Q: The target is the copper chaperone PCu(A)C from Sphingomonas: MIRQLLLPALLVLAACGQQGSPDIELHNAWARPTVGQAPAAVYVTIDNKSGSDDRLTGAFSDHAAMAMVHQNEFIDGVSKMRMAGEINIPAGETIEMTPGGTHVMLEGLRAPLKPGDRFDLVLRFKESGDKTVKVTVMKPEGQ

The starting design is a 64-residue minibinder: MYRVAERFIRDHPELLRRYYSGDTQDYFMDSYFYLYRKYPGDEEKQYRELEKAFRDYIKLFFGE

The predicted pose of the binder on its target:
Amino acid sequence: MIRQLLLPALLVLAACGQQGSPDIELHNAWARPTVGQAPAAVYVTIDNKSGSDDRLTGAFSDHAAMAMVHQNEFIDGVSKMRMAGEINIPAGETIEMTPGGTHVMLEGLRAPLKPGDRFDLVLRFKESGDKTVKVTVMKPEGQ
Amino acid sequence: MYRVAERFIRDHPELLRRYYSGDTQDYFMDSYFYLYRKYPGDEEKQYRELEKAFRDYIKLFFGE
């Protein structure tokens, strides 16, 4: 009679697609120049090429005493800034930080940022861990 | 918490209108947030430092 059957080769393909690190990629990290001890705003594009959601939970740079994710929002017709909590990075999506929205604030800079400067920013992701990107300080437009 | 920032906007409407952008907004709000914590309770110091920071920013970005 019968047969066995069904437990077959379904396990055979489990090994394919073994990738190295998680698929969060960081691109186009830039900042504007600063003067004095003013904080810097850094903008990064986050590309989640994985099949799983992730979350941005923090930031760090050796060039600043503190790094935090900020976003602007309007409340009752007034522009207000809030520390963003964790930022959801949905599977397969790209999150682009742009001026006037979400950005990384650097406070307590070791030195003012000058055009052409480059420095590292670390973004911490809940699932992917720490990712480092090189920030380029842009020249002011029309200068 | 936002008293000094609101006062600055009222005192300088054409500065913000003339130079308004996402970059300028982020710089202004980040600078105010920093100054608010750096000089707690000293609104006049916060205002003077914010005015200086904003004028320095405008000079850097717009050459004015």
């Amino acid at each position: 009679m019968i047969r066995q059957l069904l437990l077959p080769a379904l396990l055979v393909l489990a090994a394919c697609g073994q990738q190295g690190s998680p698929d969060i990629e960081l691109h186009n990290a830039w900042a504007r120049p600063t003067v004095g001890q003013a904080p810097a705003a850094v903008y990064v594009t986050i590309d989640n090429k994985s099949g799983s959601d992730d979350r941005l939970t923090g930031a760090f740079s050796d060039h600043a005493a503190m790094a935090m994710v900020h976003q602007n929002e309007f409340i009752d017709g007034v522009s207000k800034m809030r520390m963003a909590g964790e930022i959801n990075i949905p599977a397969g999506e790209t999150i682009e930080m742009t001026p006037g929205g979400t950005h990384v604030m650097l406070e307590g800079l070791r030195a003012p940022l000058k055009p052409g400067d480059r420095f590292d920013l670390v973004l911490r992701f809940k699932e992917s861990g720490d990712k480092t990107v090189k920030v380029t300080v842009m020249k002011p437009e029309g200068q | 918490m936002y008293r000094v920032a609101e006062r600055f906007i009222r005192d300088h409407p054409e500065l913000l209108r003339r130079y308004y952008s996402g970059d300028t907004q982020d710089y202004f709000m980040d600078s105010y947030f920093y100054l608010y914590r750096k000089y707690p309770g000293d609104e006049e110091k916060q205002y003077r430092e914010l005015e200086k920071a904003f004028r320095d920013y405008i000079k850097l970005f717009f050459g004015e």

How does it sit?

A: All structures and binding outcomes here are computed predictions, not measurements. The binder's second helix lays Asp26, Asp30 and Phe33 across the target's strands, flanked by salt bridges from Asp23 to target Arg32 and from Arg37 to target Glu107. Its third helix adds Leu60 and Phe61. Each trial alters the parent sequence, meaning the best binder so far.

Q: Does predicted binding rise with asparagine in place of Asp30?

A: Yes, it rises, and this becomes the parent sequence. Asn30 keeps the hydrogen bond to target His103 and the packing against target Pro39 and Met105, while giving up target His70 and Met81. A neutral amide is probably easier than a carboxylate to bury in this partly nonpolar patch.

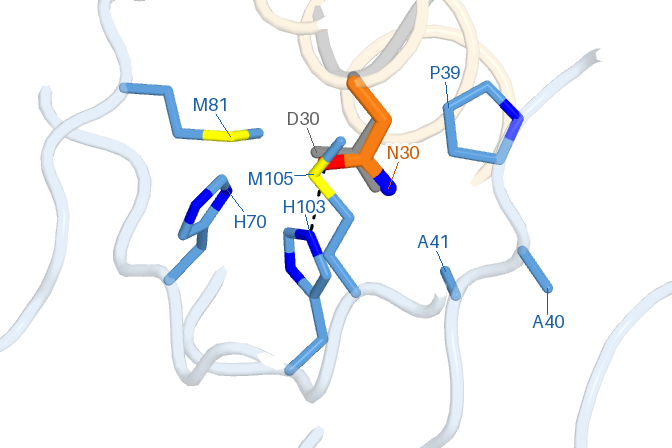
Asparagine (orange) in place of Asp30 (gray), with target residues including Pro39, His103 and Met105 in blue. In every panel, a dashed line is a polar contact in that particular model; only those that persist from model to model count as bonds in the text.

Q: Do phenylalanine in place of Tyr2 and alanine in place of Met29 help or hurt?

A: Neither, by prediction, so the parent sequence stays. Phe2 trades a hydrogen bond to the backbone of target Met81 for packing against that residue. The smaller Ala29 still reaches target Met81 but loses target Ser79.

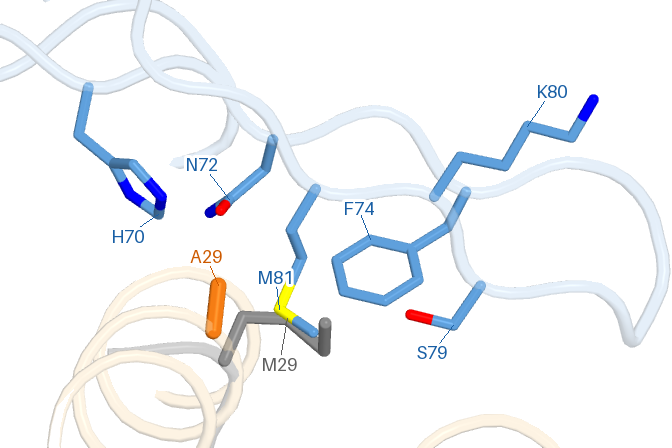
Alanine in place of Met29, with target Ser79, Lys80 and Met81.

Q: Will glutamine in place of Asn30 and tyrosine in place of Phe61 let the binder engage more strongly?

A: No, far less strongly in the model, which finds no reliable placement. Glutamine may be too long for asparagine's spot beside target His103, or tyrosine's hydroxyl may disturb the packing against target Arg32, Pro33 and Pro140. Either swap could be responsible.

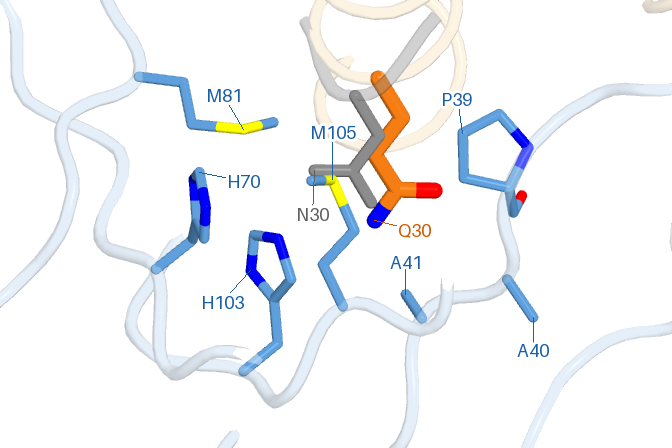
Glutamine in place of Asn30, with target Pro39, His103 and Met105.

Q: Does binding rise with glycine in place of Asp26 and proline in place of Ser31?

A: No, predicted binding falls sharply, and the pose becomes uncertain. Glycine cannot make Asp26's hydrogen bonds to target Tyr43, Asn72 and the Gly100 backbone. Binder Ser31 only grazes the target, but glycine and proline both tend to destabilize helices, so the second helix itself may suffer.

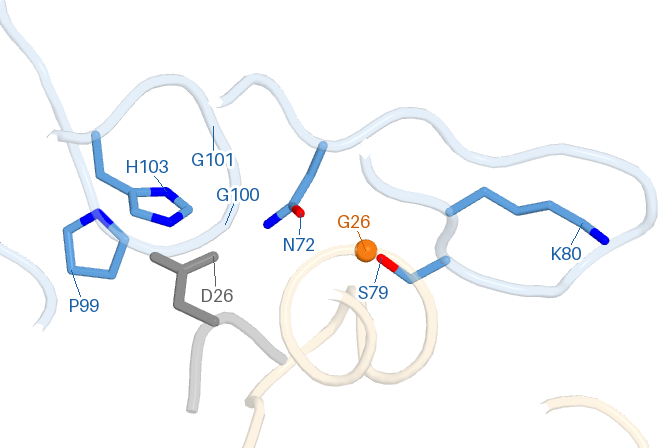
Glycine in place of Asp26, overlaid on the parent's pose, with target Asn72, Gly100 and His103.

Q: Does tyrosine in place of Phe62 help or hurt?

A: It hurts predicted binding. Either ring, on the third helix, merely brushes target Gln143. Elsewhere, Met29 loses target Ser79 and Leu60 loses target Thr34, while Gln25 gains a hydrogen bond to that serine. These shifts don't clearly explain the drop.

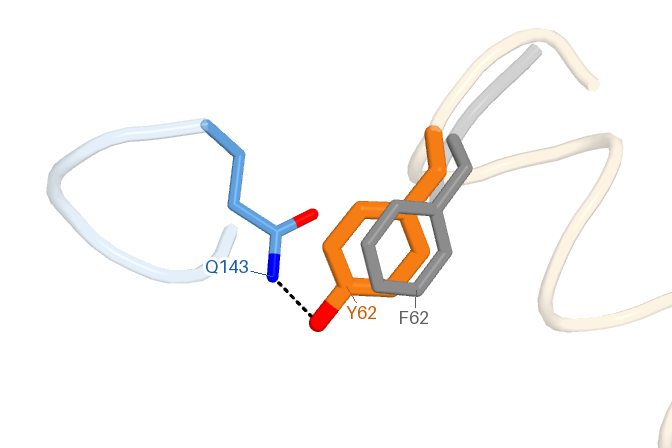
Tyrosine in place of Phe62, with target Gln143.

Q: Will glutamate in place of Asp26 and isoleucine in place of Tyr34 give a stronger hold?

A: No, a much weaker one is expected, with no dependable docking. Glutamate keeps the charge, but its extra carbon may misalign the hydrogen bonds to target Tyr43 and Asn72. Isoleucine may also fail to cover target Pro39 and Glu107 as the tyrosine does.

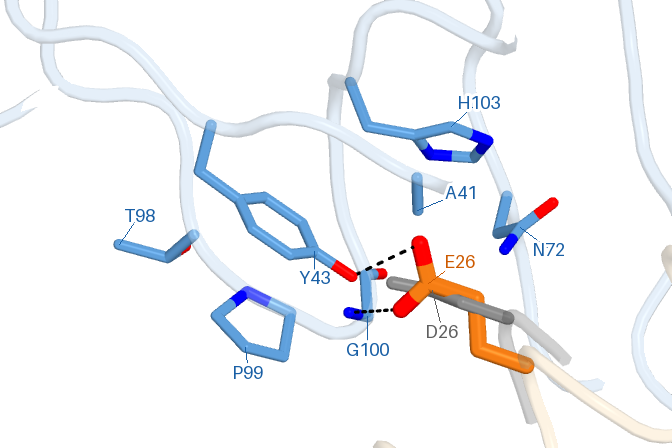
Glutamate in place of Asp26, with target Tyr43, Asn72 and Gly100.

Q: Does binding go up with tyrosine in place of Arg37?

A: No, computed binding drops steeply, leaving no trustworthy pose. Arg37, on the second helix, forms a salt bridge with target Glu107. Neutral tyrosine cannot replace that, which suggests the charge pair is an important anchor.

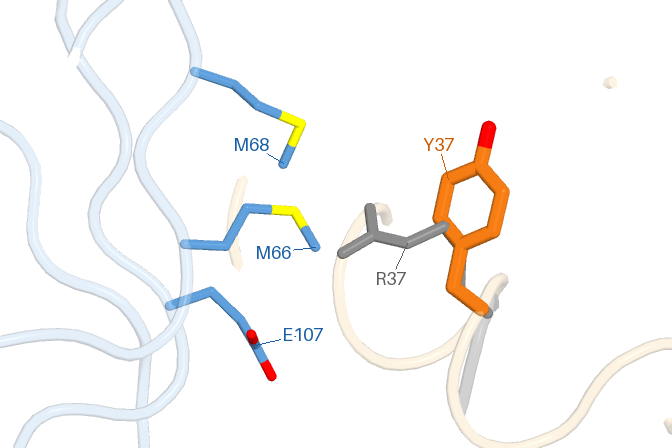
Tyrosine in place of Arg37, with target Met66, Met68 and Glu107.

Q: And tyrosine in place of Asp26: help or hurt?

A: It hurts badly in the prediction, and the binder has no settled position. This trial isolates position 26. A bulky ring probably cannot fit where the short carboxylate hydrogen-bonds to target Tyr43, Asn72 and Gly100. A need for that exact geometry would also fit the glycine and glutamate results.

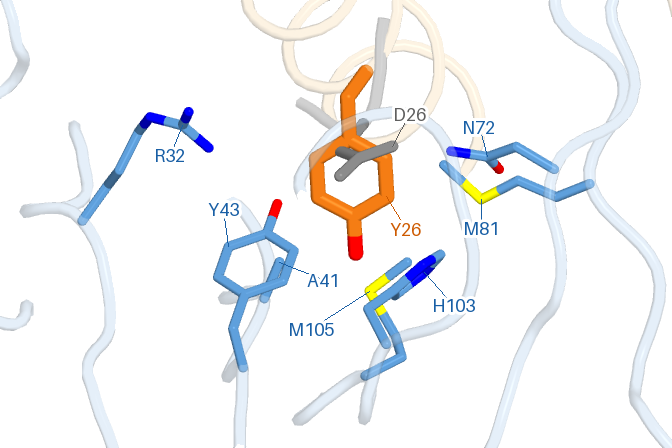
Tyrosine in place of Asp26, with target Tyr43, Asn72 and His103.

Q: Will serine in place of Leu60 let the binder engage more strongly?

A: No, far less strongly, as modelled, and no convincing complex emerges. Leu60 rests against the target loop of Pro33, Thr34 and Val35, and its backbone hydrogen-bonds to target Gln143. Serine could offer the same backbone bond, so lost hydrophobic packing is the likelier cause.

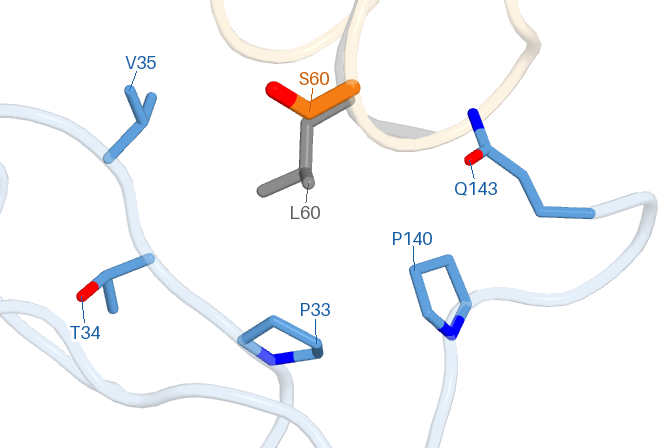
Serine in place of Leu60, overlaid on the parent's pose, with target Pro33, Thr34 and Val35.

Q: Does binding rise with phenylalanine in place of Tyr2, lysine in place of Tyr20 and arginine in place of Lys59?

A: Yes, predicted binding rises, and all three enter the parent sequence. Position 2 shifts from target Lys80 and Met81 to target Val78. Lys20 packs against target Phe74, which the tyrosine only skims, and Arg59 makes no lasting contact. Binder Tyr34 also gains a hydrogen bond to target Gln37. No single swap can take the credit.

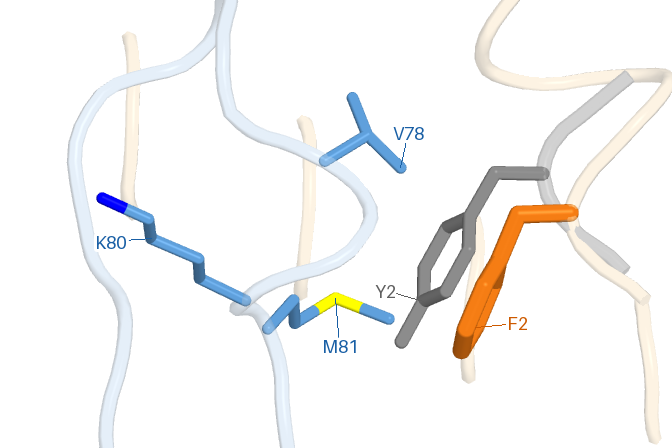
Phenylalanine in place of Tyr2, with target Val78, Lys80 and Met81.

Q: Do serine in place of Met29 and glutamine in place of Asn30 help or hurt?

A: They hurt greatly in the model, which cannot place the binder with confidence. Serine offers target Met81 little nonpolar surface, and glutamine may overshoot target His103. Both trials containing Gln30 fare poorly, which casts suspicion on it, though neither tests it alone.

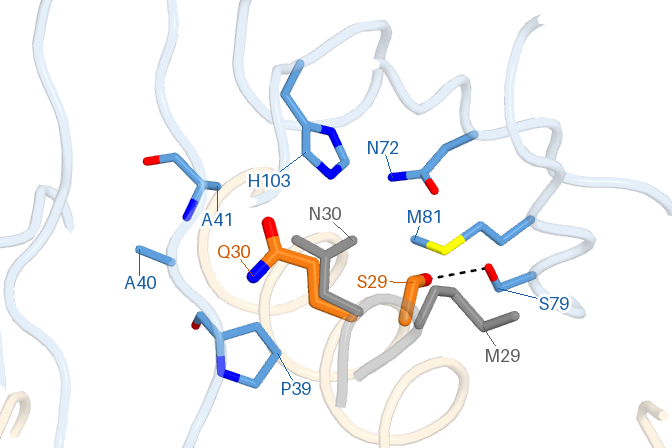
Glutamine in place of Asn30 and serine in place of Met29, with target Pro39, Met81 and His103.

Q: Will histidine in place of Leu16 and glutamine in place of Gly22 strengthen engagement?

A: No, it is predicted to be far weaker. Gly22 makes a backbone-to-backbone hydrogen bond with target Gly100, whereas Gln22 bonds to target Arg32 and leans on target Pro99. A side chain here may prevent the close approach glycine allows. Position 16, in the first helix, has no stable target contact either way, though histidine could unsettle the binder's fold.

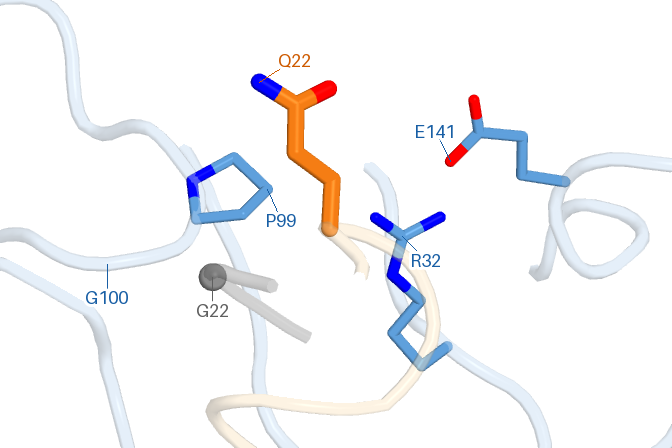
Glutamine in place of Gly22, with target Arg32, Pro99 and Gly100.

Q: Does binding increase with tryptophan in place of Gly22 and isoleucine in place of Arg37?

A: No, computed binding falls a long way, with no clear bound arrangement. Tryptophan may crowd target Gly100, while isoleucine removes an arginine that lies against target Met66 and pairs with target Glu107. Both readings agree with earlier trials.

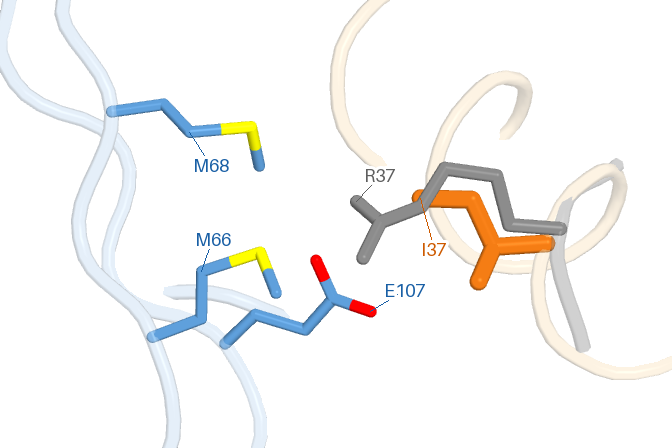
Isoleucine in place of Arg37, overlaid on the parent's pose, with target Met66, Met68 and Glu107.

Q: Do alanine in place of Pro13 and phenylalanine in place of Leu16 help or hurt?

A: They help predicted binding, and both join the parent sequence. Neither first-helix position holds a target contact before or after, although Leu60 regains its backbone hydrogen bond to target Gln143. The contacts explain little here. Alanine may steady the helix, or phenylalanine may improve the binder's internal packing.

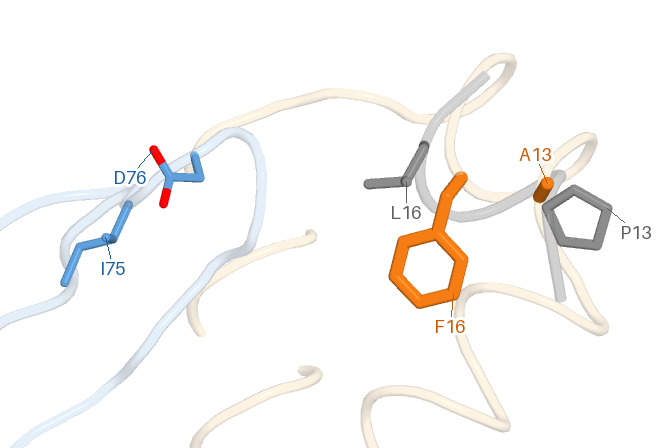
Phenylalanine in place of Leu16 and alanine in place of Pro13, with target Ile75 and Asp76.

Q: Will the binder engage more strongly with glutamine in place of Asp23, glutamine in place of Leu60 and methionine in place of Phe62?

A: No, much less strongly, by prediction. Gln23 reduces the salt bridge with target Arg32 to a hydrogen bond, and Gln60 lets go of the target's Pro33 to Val35 loop. Both Gln23 and Met62 gain packing against target Glu141, apparently too little to compensate. The result fits the serine trial at position 60 without isolating a cause.

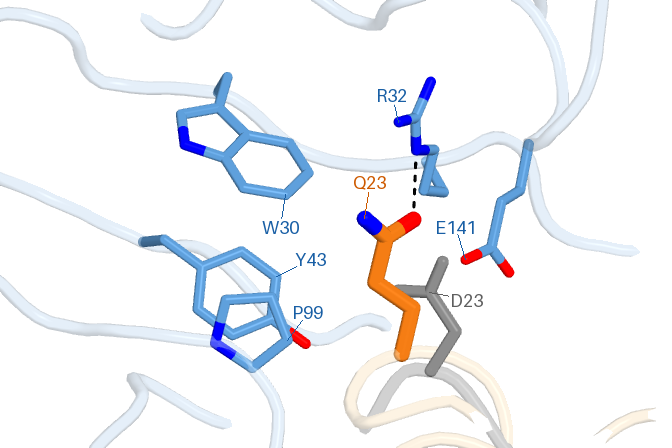
Glutamine in place of Asp23, with target Trp30, Arg32, Pro99 and Glu141.

Q: Does binding rise with isoleucine in place of Phe2, lysine in place of Asp23 and tryptophan in place of Met29?

A: No, modelled binding falls heavily. Ile2 loses hold of target Met81, though Trp29 still meets it. Lys23 finds a salt bridge with target Glu141 but puts a positive charge beside target Arg32, aspartate's former partner. That repulsion plausibly contributes, alongside the other swaps.

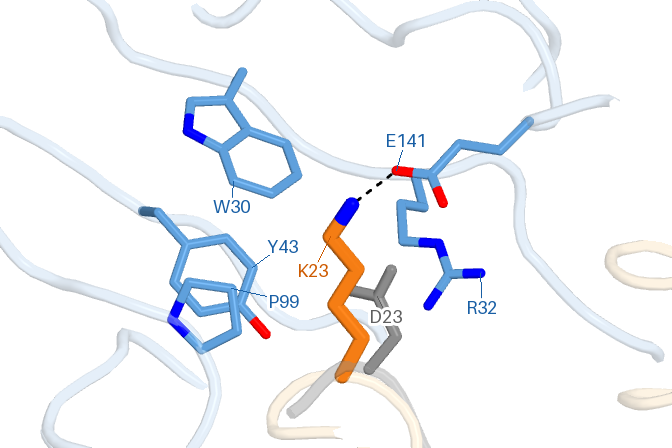
Lysine in place of Asp23, with target Trp30, Arg32 and Glu141.

Q: Which design comes out best overall?

A: The one carrying Phe2, Ala13, Phe16, Lys20, Asn30 and Arg59. It has a confidently modelled interface and is predicted to bind far better than the start: MFRVAERFIRDHAELFRRYKSGDTQDYFMNSYFYLYRKYPGDEEKQYRELEKAFRDYIRLFFGE

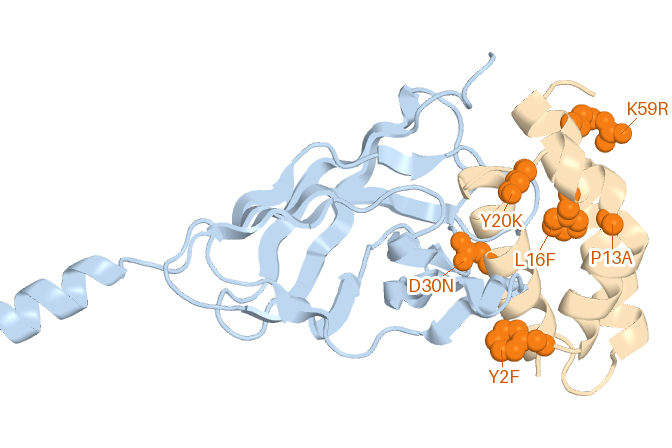
The final complex, with the target pale blue, the binder pale orange and the side chains that differ from the start as orange spheres.

Q: What does this target want from a binder?

A: The predictions favor a helix with short polar side chains at its center: Asp26 for target Tyr43, Asn72 and Gly100, and neutral Asn30 for target His103. Complementary charges flank them, with Asp23 facing target Arg32 and Arg37 facing target Glu107, while hydrophobic Leu60 covers the target's Pro33 to Val35 loop. Single swaps support positions 26, 30, 37 and 60, whereas the case for Asp23 and tiny Gly22 rests on combined ones. The binder's Phe33, Tyr34 and Phe61 supply aromatic packing, though none is tested alone.

The predictions disfavor tyrosine at 26, 37 or 62 and a polar residue at 60. Less certainly, they argue against lengthening 26 or 30, adding bulk at 22, reversing the charge at 23, or putting proline in the main binding helix.